The target was a gamma-glutamylcyclotransferase family protein: MSIYVFVYGTLRAGEINDLARAAAARGLPAASHVGPASVPGMLVDFGNWPGLIPVDDGRRVRGDVYRVDPAMIALLDEIEEYEPGKPGCFVRRTVSARLEGAATNALLRCEYYPIDPALRAAAVDIAGDDWIAHRLSRTKQDAR

The starting binder was a nanobody, numbered sequentially along its chain: EVQLVESGGGLVQAGGSLRLSCVASGIDISRAFMAWYRQPPGNERDWVATIYRDSTLYADSVKGRFTVSRDNAKNTLYLQMNSLEPEDTATYYCWDALRNIWGQGTLVTVSS

This is the structural model for those sequences.
């Protein structure tokens, strides 16, 4: 039995909470990369990690979809510090992710972790749609 | 009852330093999403800095001069302000964003 997860920030490959590395460290079945995708939303910058705020204005956030064992959800909830029914920064929700492929733009129902929109007031809006591109552009500027 | 109480404001000359404190009661700020805001005279509140877990973020106008930190044992948030400029004159507030709780503020006046 498989669950799909959309990741847009630190859980992406090569980022600090890389989902595949986290699964391996806990002895969980390997996550399967399905492909690049997007979901409705906008990004904010909290320094070490982004937040995704769902929006209805046509903006989309780029990320990746993984197929994971259901046990991975408990680990992701732990990483994101999500508890059902309690306030928290990241909240687990579902979304239809649009897969970005050469042949078709398929929709896939995914779990993901948007933030509480109130947190935008304590963050910096990201104009682009891709956390990794944003983070790399910041690193190049800071290295100056 | 949940309260945030700022202190450490005052009058300082340009180029000087101050450390602001925000003591929390009724909540545990060790994992909280906390921010500093400031309200210059006659203006709206402006975001200054954010801290969550081990991540910090700063407004461009204060980067390199201000440092946000927290002491979990004292349940206290700090804002270290160095190289102060007259445009840093404002009432400074701490904010728990998820609970939408503000302190009463502490006035900082930077003279030239």

Every structure and binding outcome here was computed, not measured.

The first mutant changed the binder's tyrosine 52 to phenylalanine and leucine 57 to threonine, both in CDR2. If I had to sum up the prediction in a word, it'd be worse. Position 52 kept the target's Cys89 but lost Trp49, while position 57 kept the target's Phe46 but lost Ala123 and Val124. Either substitution could have been responsible, and neither was retained.

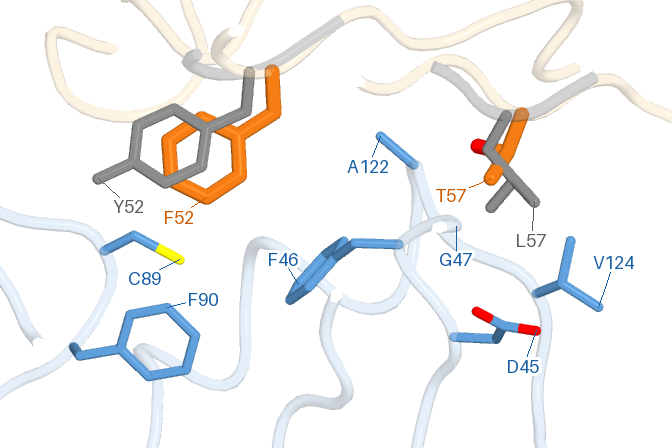
Tyrosine 52 to phenylalanine and leucine 57 to threonine, with old side chains gray, new ones orange, and target residues including Phe46, Cys89 and Val124 blue. Throughout, dashed lines are the polar contacts of just the one model drawn; the description keeps to bonds found in a majority of the models.

Next came leucine 57 to isoleucine, alone. Predicted binding improved. The side chain still met the target's Phe46 and Val124, and exchanged Ala123 for Asp45 and Gly47, so its different branching may have suited that surface. The binder's Arg53 also gained a hydrogen bond to the backbone of target Ile79. This became the best design so far.

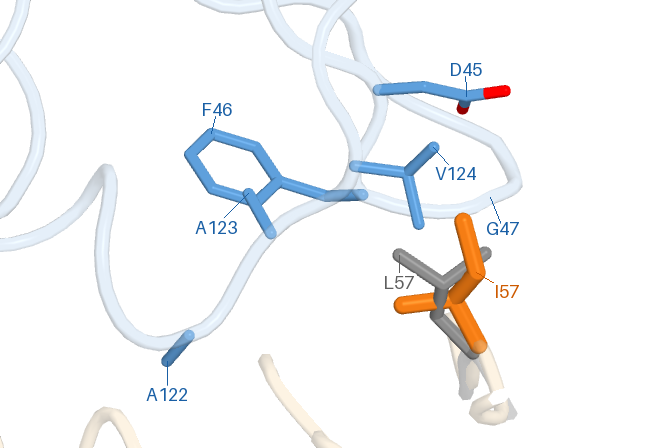
Leucine 57 to isoleucine, beside target Asp45, Phe46, Gly47 and Val124.

Introduced into that binder, phenylalanine 33 to tryptophan, in CDR1, was predicted to impair binding severely. Phe33 had rested against the target's Phe46, Cys89 and Leu119, and the mutant could not be placed reliably. The larger ring was probably too bulky for this hydrophobic patch.

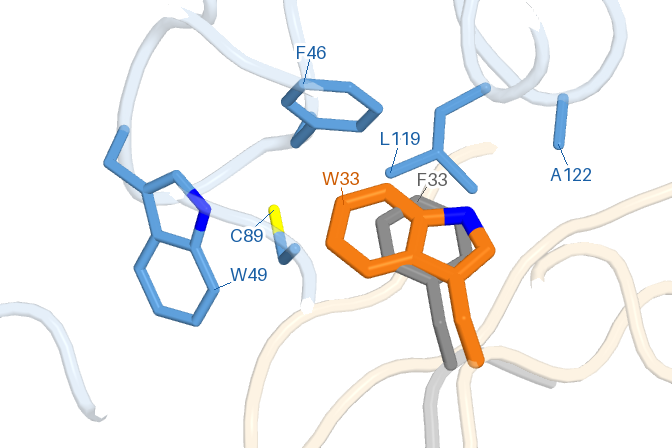
Phenylalanine 33 to tryptophan, near target Phe46, Cys89 and Leu119.

With phenylalanine 33 to leucine, the modelled binder appeared to hold the target more tightly. Leucine reached the same three target residues, although the binder's Arg53 lost its new hydrogen bond. The contacts alone didn't explain the gain; perhaps a smaller hydrophobic group fitted more comfortably. Leu33 was carried forward with Ile57.

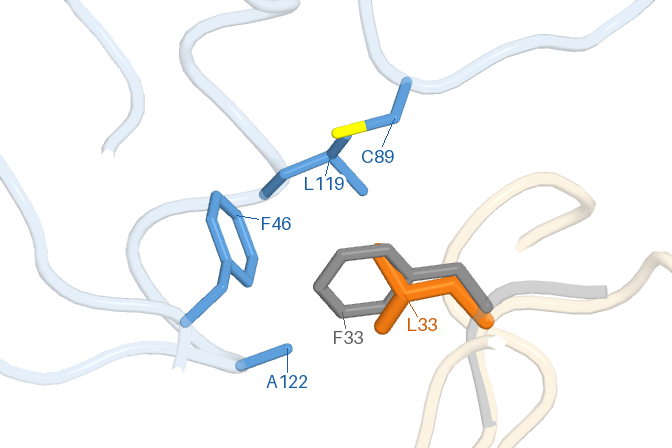
Phenylalanine 33 to leucine, among target Phe46, Cys89, Leu119 and Ala122.

Then threonine 50 to glycine was tried in CDR2, and the predicted grip loosened sharply. Thr50 had both leaned on the target's Ala122 and hydrogen-bonded to its backbone. Removing the side chain plausibly removed an anchor, and no convincing complex emerged. Threonine stayed.

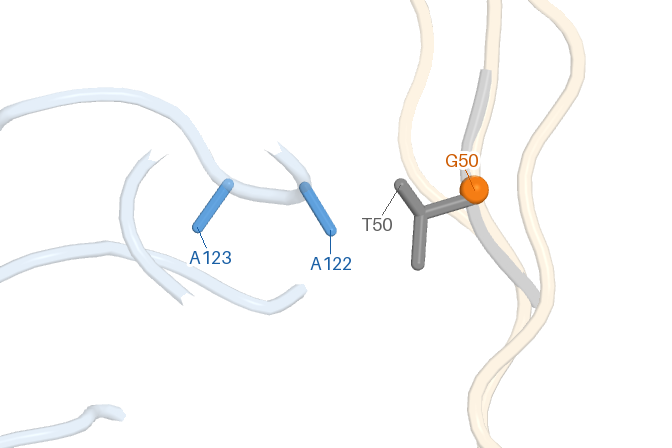
Threonine 50 to glycine, overlaid on the earlier pose by target Ala122 and Ala123.

The expected affinity with tyrosine 52 to isoleucine and isoleucine 57 to lysine fell far short of the best design so far. Tyr52 had contacted the target's Trp49 and Cys89 and hydrogen-bonded to Glu81. The pair removed that ring and brought a charge to a position beside target Phe46. Either might explain why the binder's placement became uncertain.

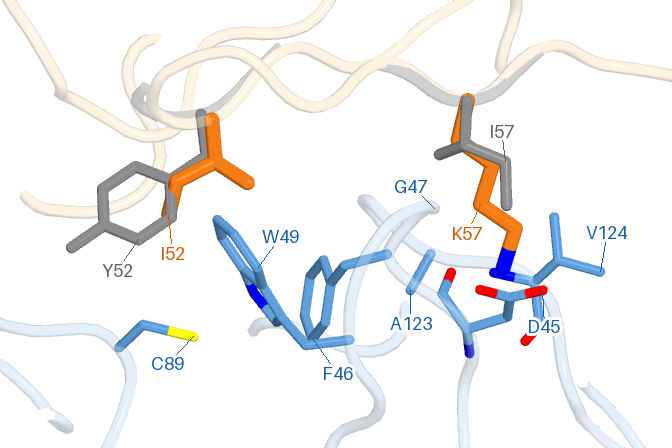
Tyrosine 52 to isoleucine and isoleucine 57 to lysine, overlaid on the earlier pose near target Phe46, Trp49 and Val124.

For leucine 33 to histidine, I'd sum up the prediction as much worse. Leucine's contacts with the target's Phe46, Cys89 and Leu119 gave way to no dependable arrangement. Since phenylalanine had fitted here, histidine's polarity seemed a likelier problem than its size.

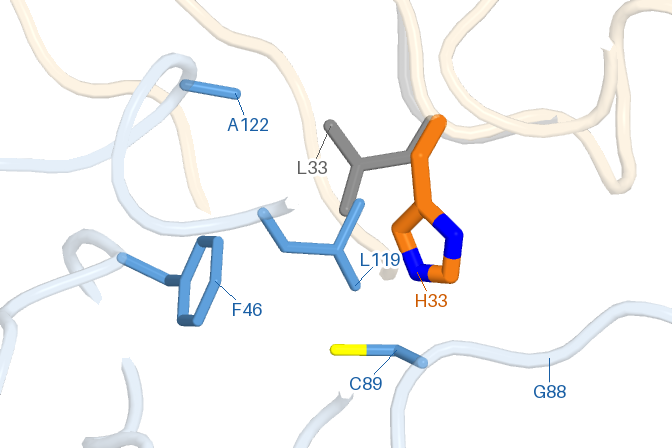
Leucine 33 to histidine, overlaid on the earlier pose near target Phe46, Cys89 and Leu119.

Another mutant paired tyrosine 52 to phenylalanine with leucine 98 to threonine, in CDR3. Computed binding improved. Without the hydroxyl, position 52 lost its hydrogen bond to the target's Glu81, but added Phe46 and Phe90 to Trp49 and Cys89, largely aromatic company for a nonpolar ring. Thr98 kept the target's Gly88, gave up Cys89 and Leu119, and gained Pro87. I couldn't credit either substitution alone, and both entered the best design so far.

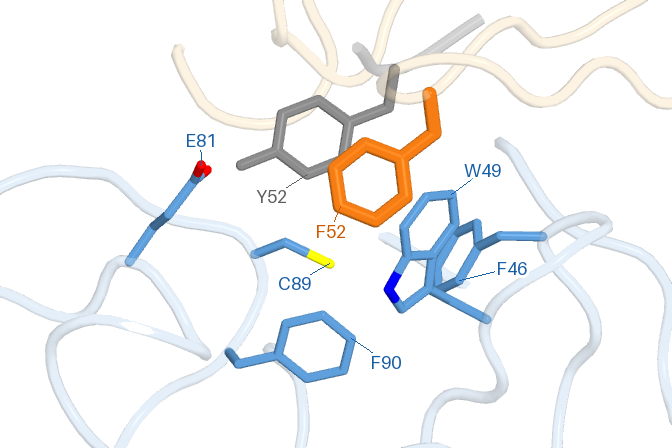
Tyrosine 52 to phenylalanine, among target Phe46, Trp49, Glu81, Cys89 and Phe90.

When introduced into this design, isoleucine 57 to threonine greatly impaired predicted binding. Threonine still touched the target's Phe46 but no longer reached Ala123. It branches as isoleucine does, which suggested that the position needed hydrophobic bulk as well as shape. Ile57 remained.

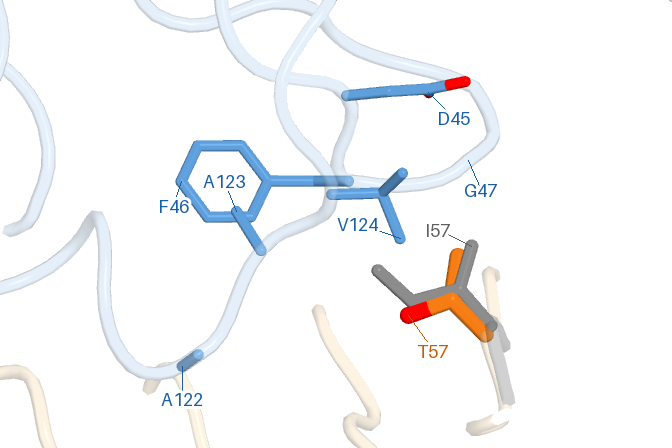
Isoleucine 57 to threonine, beside target Phe46, Ala123 and Val124.

With alanine 35 to tyrosine, in CDR1, and isoleucine 57 to phenylalanine, the binder was predicted to bind far less tightly. Ala35 had only grazed the target's Ala122, while Ile57 had sat against target Phe46 and Ala123. The mutant found no clear position, perhaps because one or both rings crowded the interface.

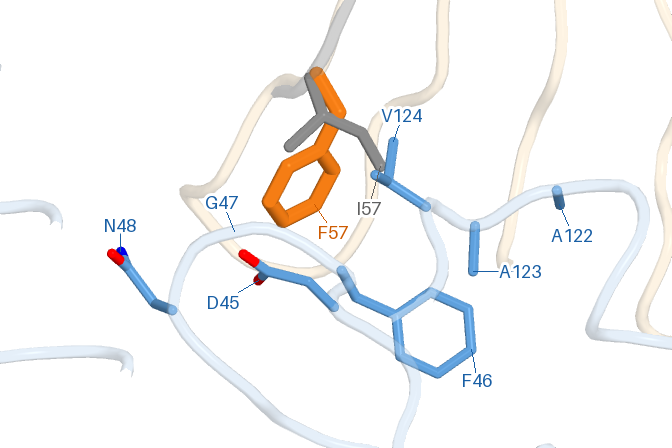
Isoleucine 57 to phenylalanine, overlaid on the earlier pose near target Phe46, Ala122 and Ala123.

After phenylalanine 52 to glutamine and serine 55 to aspartate, both in CDR2, the modelled grip slackened greatly. Ser55 had hydrogen-bonded to the backbone of the target's Phe46 and Asn48. Aspartate normally cannot donate such bonds through its side chain, and glutamine lacks the ring that had met the target's aromatic cluster. Either could have left this complex so poorly defined.

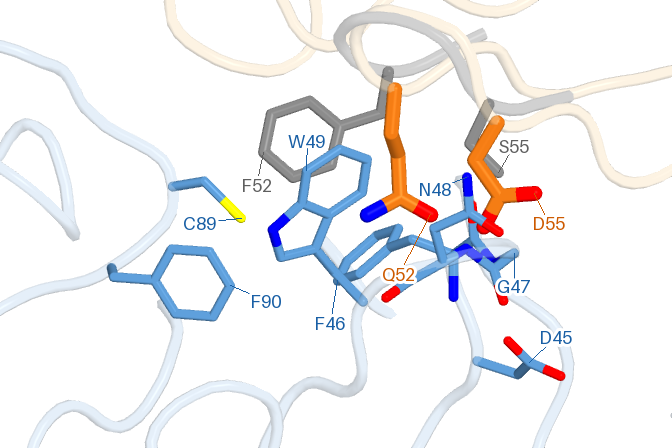
Phenylalanine 52 to glutamine and serine 55 to aspartate, overlaid on the earlier pose near target Phe46, Asn48 and Trp49.

The predicted affinity with serine 55 to glycine alone trailed the best design so far by a wide margin. Besides its hydrogen bonds, serine had nestled against the target's Gly47, Asn48 and Trp49; glycine yielded no trustworthy placement. This isolated the importance of Ser55, whether through its hydroxyl or by keeping its own loop less flexible.

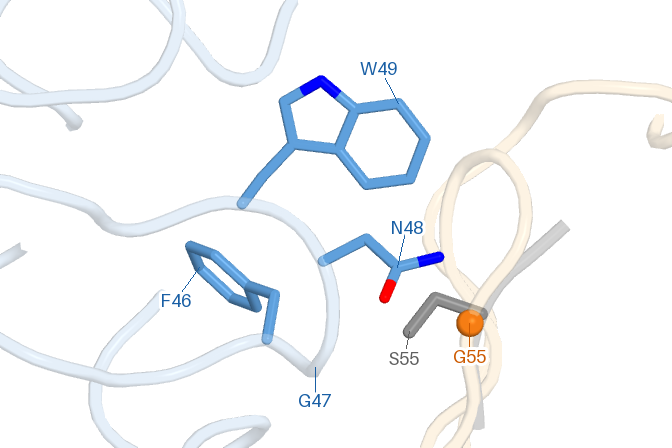
Serine 55 to glycine, overlaid on the earlier pose along target Phe46 through Trp49.

Next were arginine 53 to methionine, in CDR2, and tryptophan 95 to tyrosine, in CDR3. In short, the prediction was far worse. Arg53 had formed a salt bridge with the target's Glu81 and touched Trp49, while Trp95 had covered target Ala121 and Ala122. With no reliable complex, I couldn't separate the lost charge from the smaller ring.

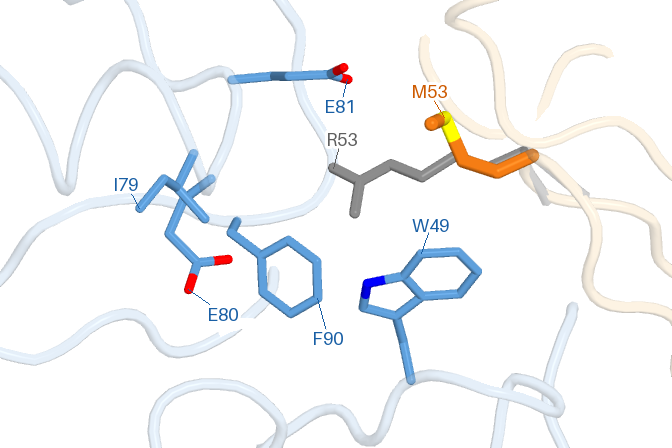
Arginine 53 to methionine, overlaid on the earlier pose near target Trp49 and Glu81.

Following threonine 50 to aspartate and serine 55 to arginine, computed binding deteriorated drastically. The binder settled differently, with Asp50 hydrogen-bonding to the target's Tyr4 and Arg55 just brushing target Val34, Gly35 and Pro36. Together, these charged residues apparently could not replace the two small hydroxyl residues that had held the target's backbone.

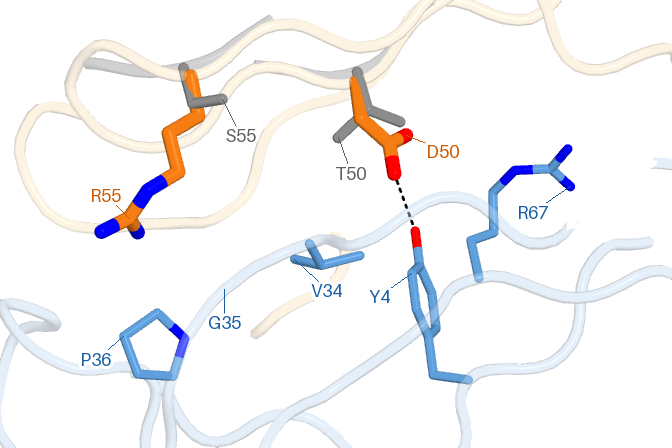
Threonine 50 to aspartate and serine 55 to arginine, with the old binder overlaid on the new pose near target Tyr4, Val34 and Pro36.

Introduced together, leucine 33 to arginine and arginine 53 to glutamine strongly impaired modelled binding. One brought a charge to the position facing the target's nonpolar Phe46, Leu119 and Ala122; the other removed a charge paired with target Glu81. Both were plausible reasons why no credible pose appeared.

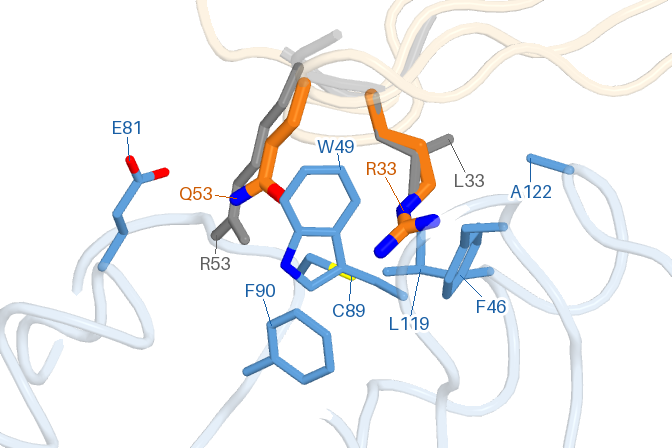
Leucine 33 to arginine and arginine 53 to glutamine, overlaid on the earlier pose near target Phe46, Glu81 and Leu119.

With aspartate 54 to leucine, in CDR2, the binder appeared to bind less tightly in the prediction. Aspartate had only skimmed the target's Asn48 and Trp49, and leucine skimmed Trp49 alone, while the binder's Trp47 regained contact with target Ala122. Those small shifts didn't account for the decline. Asp54 stayed.

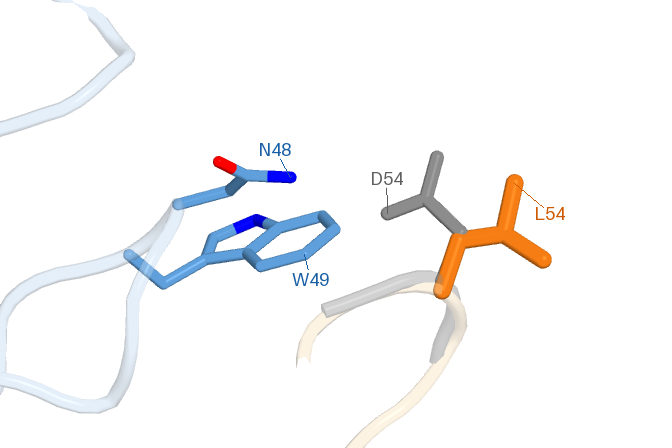
Aspartate 54 to leucine, beside target Asn48 and Trp49.

After arginine 31 to histidine, in CDR1, and phenylalanine 52 to proline, the predicted grip loosened dramatically. No clear binding arrangement survived. Histidine, shorter and mostly neutral, was unlikely to preserve Arg31's salt bridge to the target's Glu81, while proline removed the aromatic ring and may have distorted CDR2.

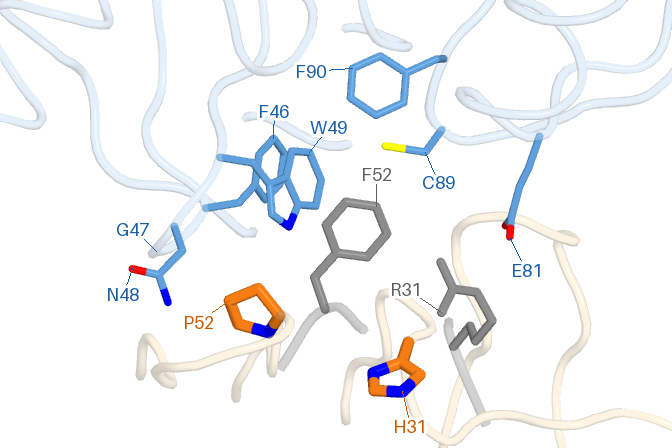
Arginine 31 to histidine and phenylalanine 52 to proline, near target Trp49, Glu81, Cys89 and Phe90.

The best design overall therefore carried phenylalanine 33 to leucine, tyrosine 52 to phenylalanine, leucine 57 to isoleucine and leucine 98 to threonine. It had a confidently modelled interface and was predicted to bind far better than the start.

Its sequence was: EVQLVESGGGLVQAGGSLRLSCVASGIDISRALMAWYRQPPGNERDWVATIFRDSTIYADSVKGRFTVSRDNAKNTLYLQMNSLEPEDTATYYCWDATRNIWGQGTLVTVSS

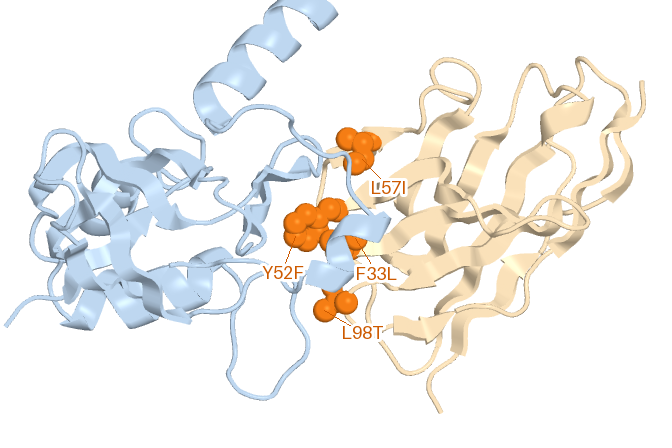
The final complex, with the target pale blue, the binder pale orange and the substituted side chains as orange spheres.

So what did this target want? The predictions favored well-sized hydrophobic side chains around its Phe46: leucine at binder position 33, isoleucine at 57, and an aromatic ring at 52, where phenylalanine did best in combination with threonine at 98. They also favored small hydroxyl residues, the binder's Thr50 and Ser55, hydrogen-bonded to the target's backbone. The best design kept Arg31 and Arg53 paired with target Glu81, and its Tyr37, Trp47 and Trp95 along the target's Ala121 to Val124 stretch, though none of those five was tested alone.

The clearest things to avoid were oversized or polar residues at binder position 33, threonine at 57, glycine at 50 or 55, and leucine at 54. More tentatively, because the evidence came from paired substitutions, the predictions disfavored charges at 50, 55 or 57, large rings at 35 or 57, and the loss of either arginine or of the aromatic ring at 52.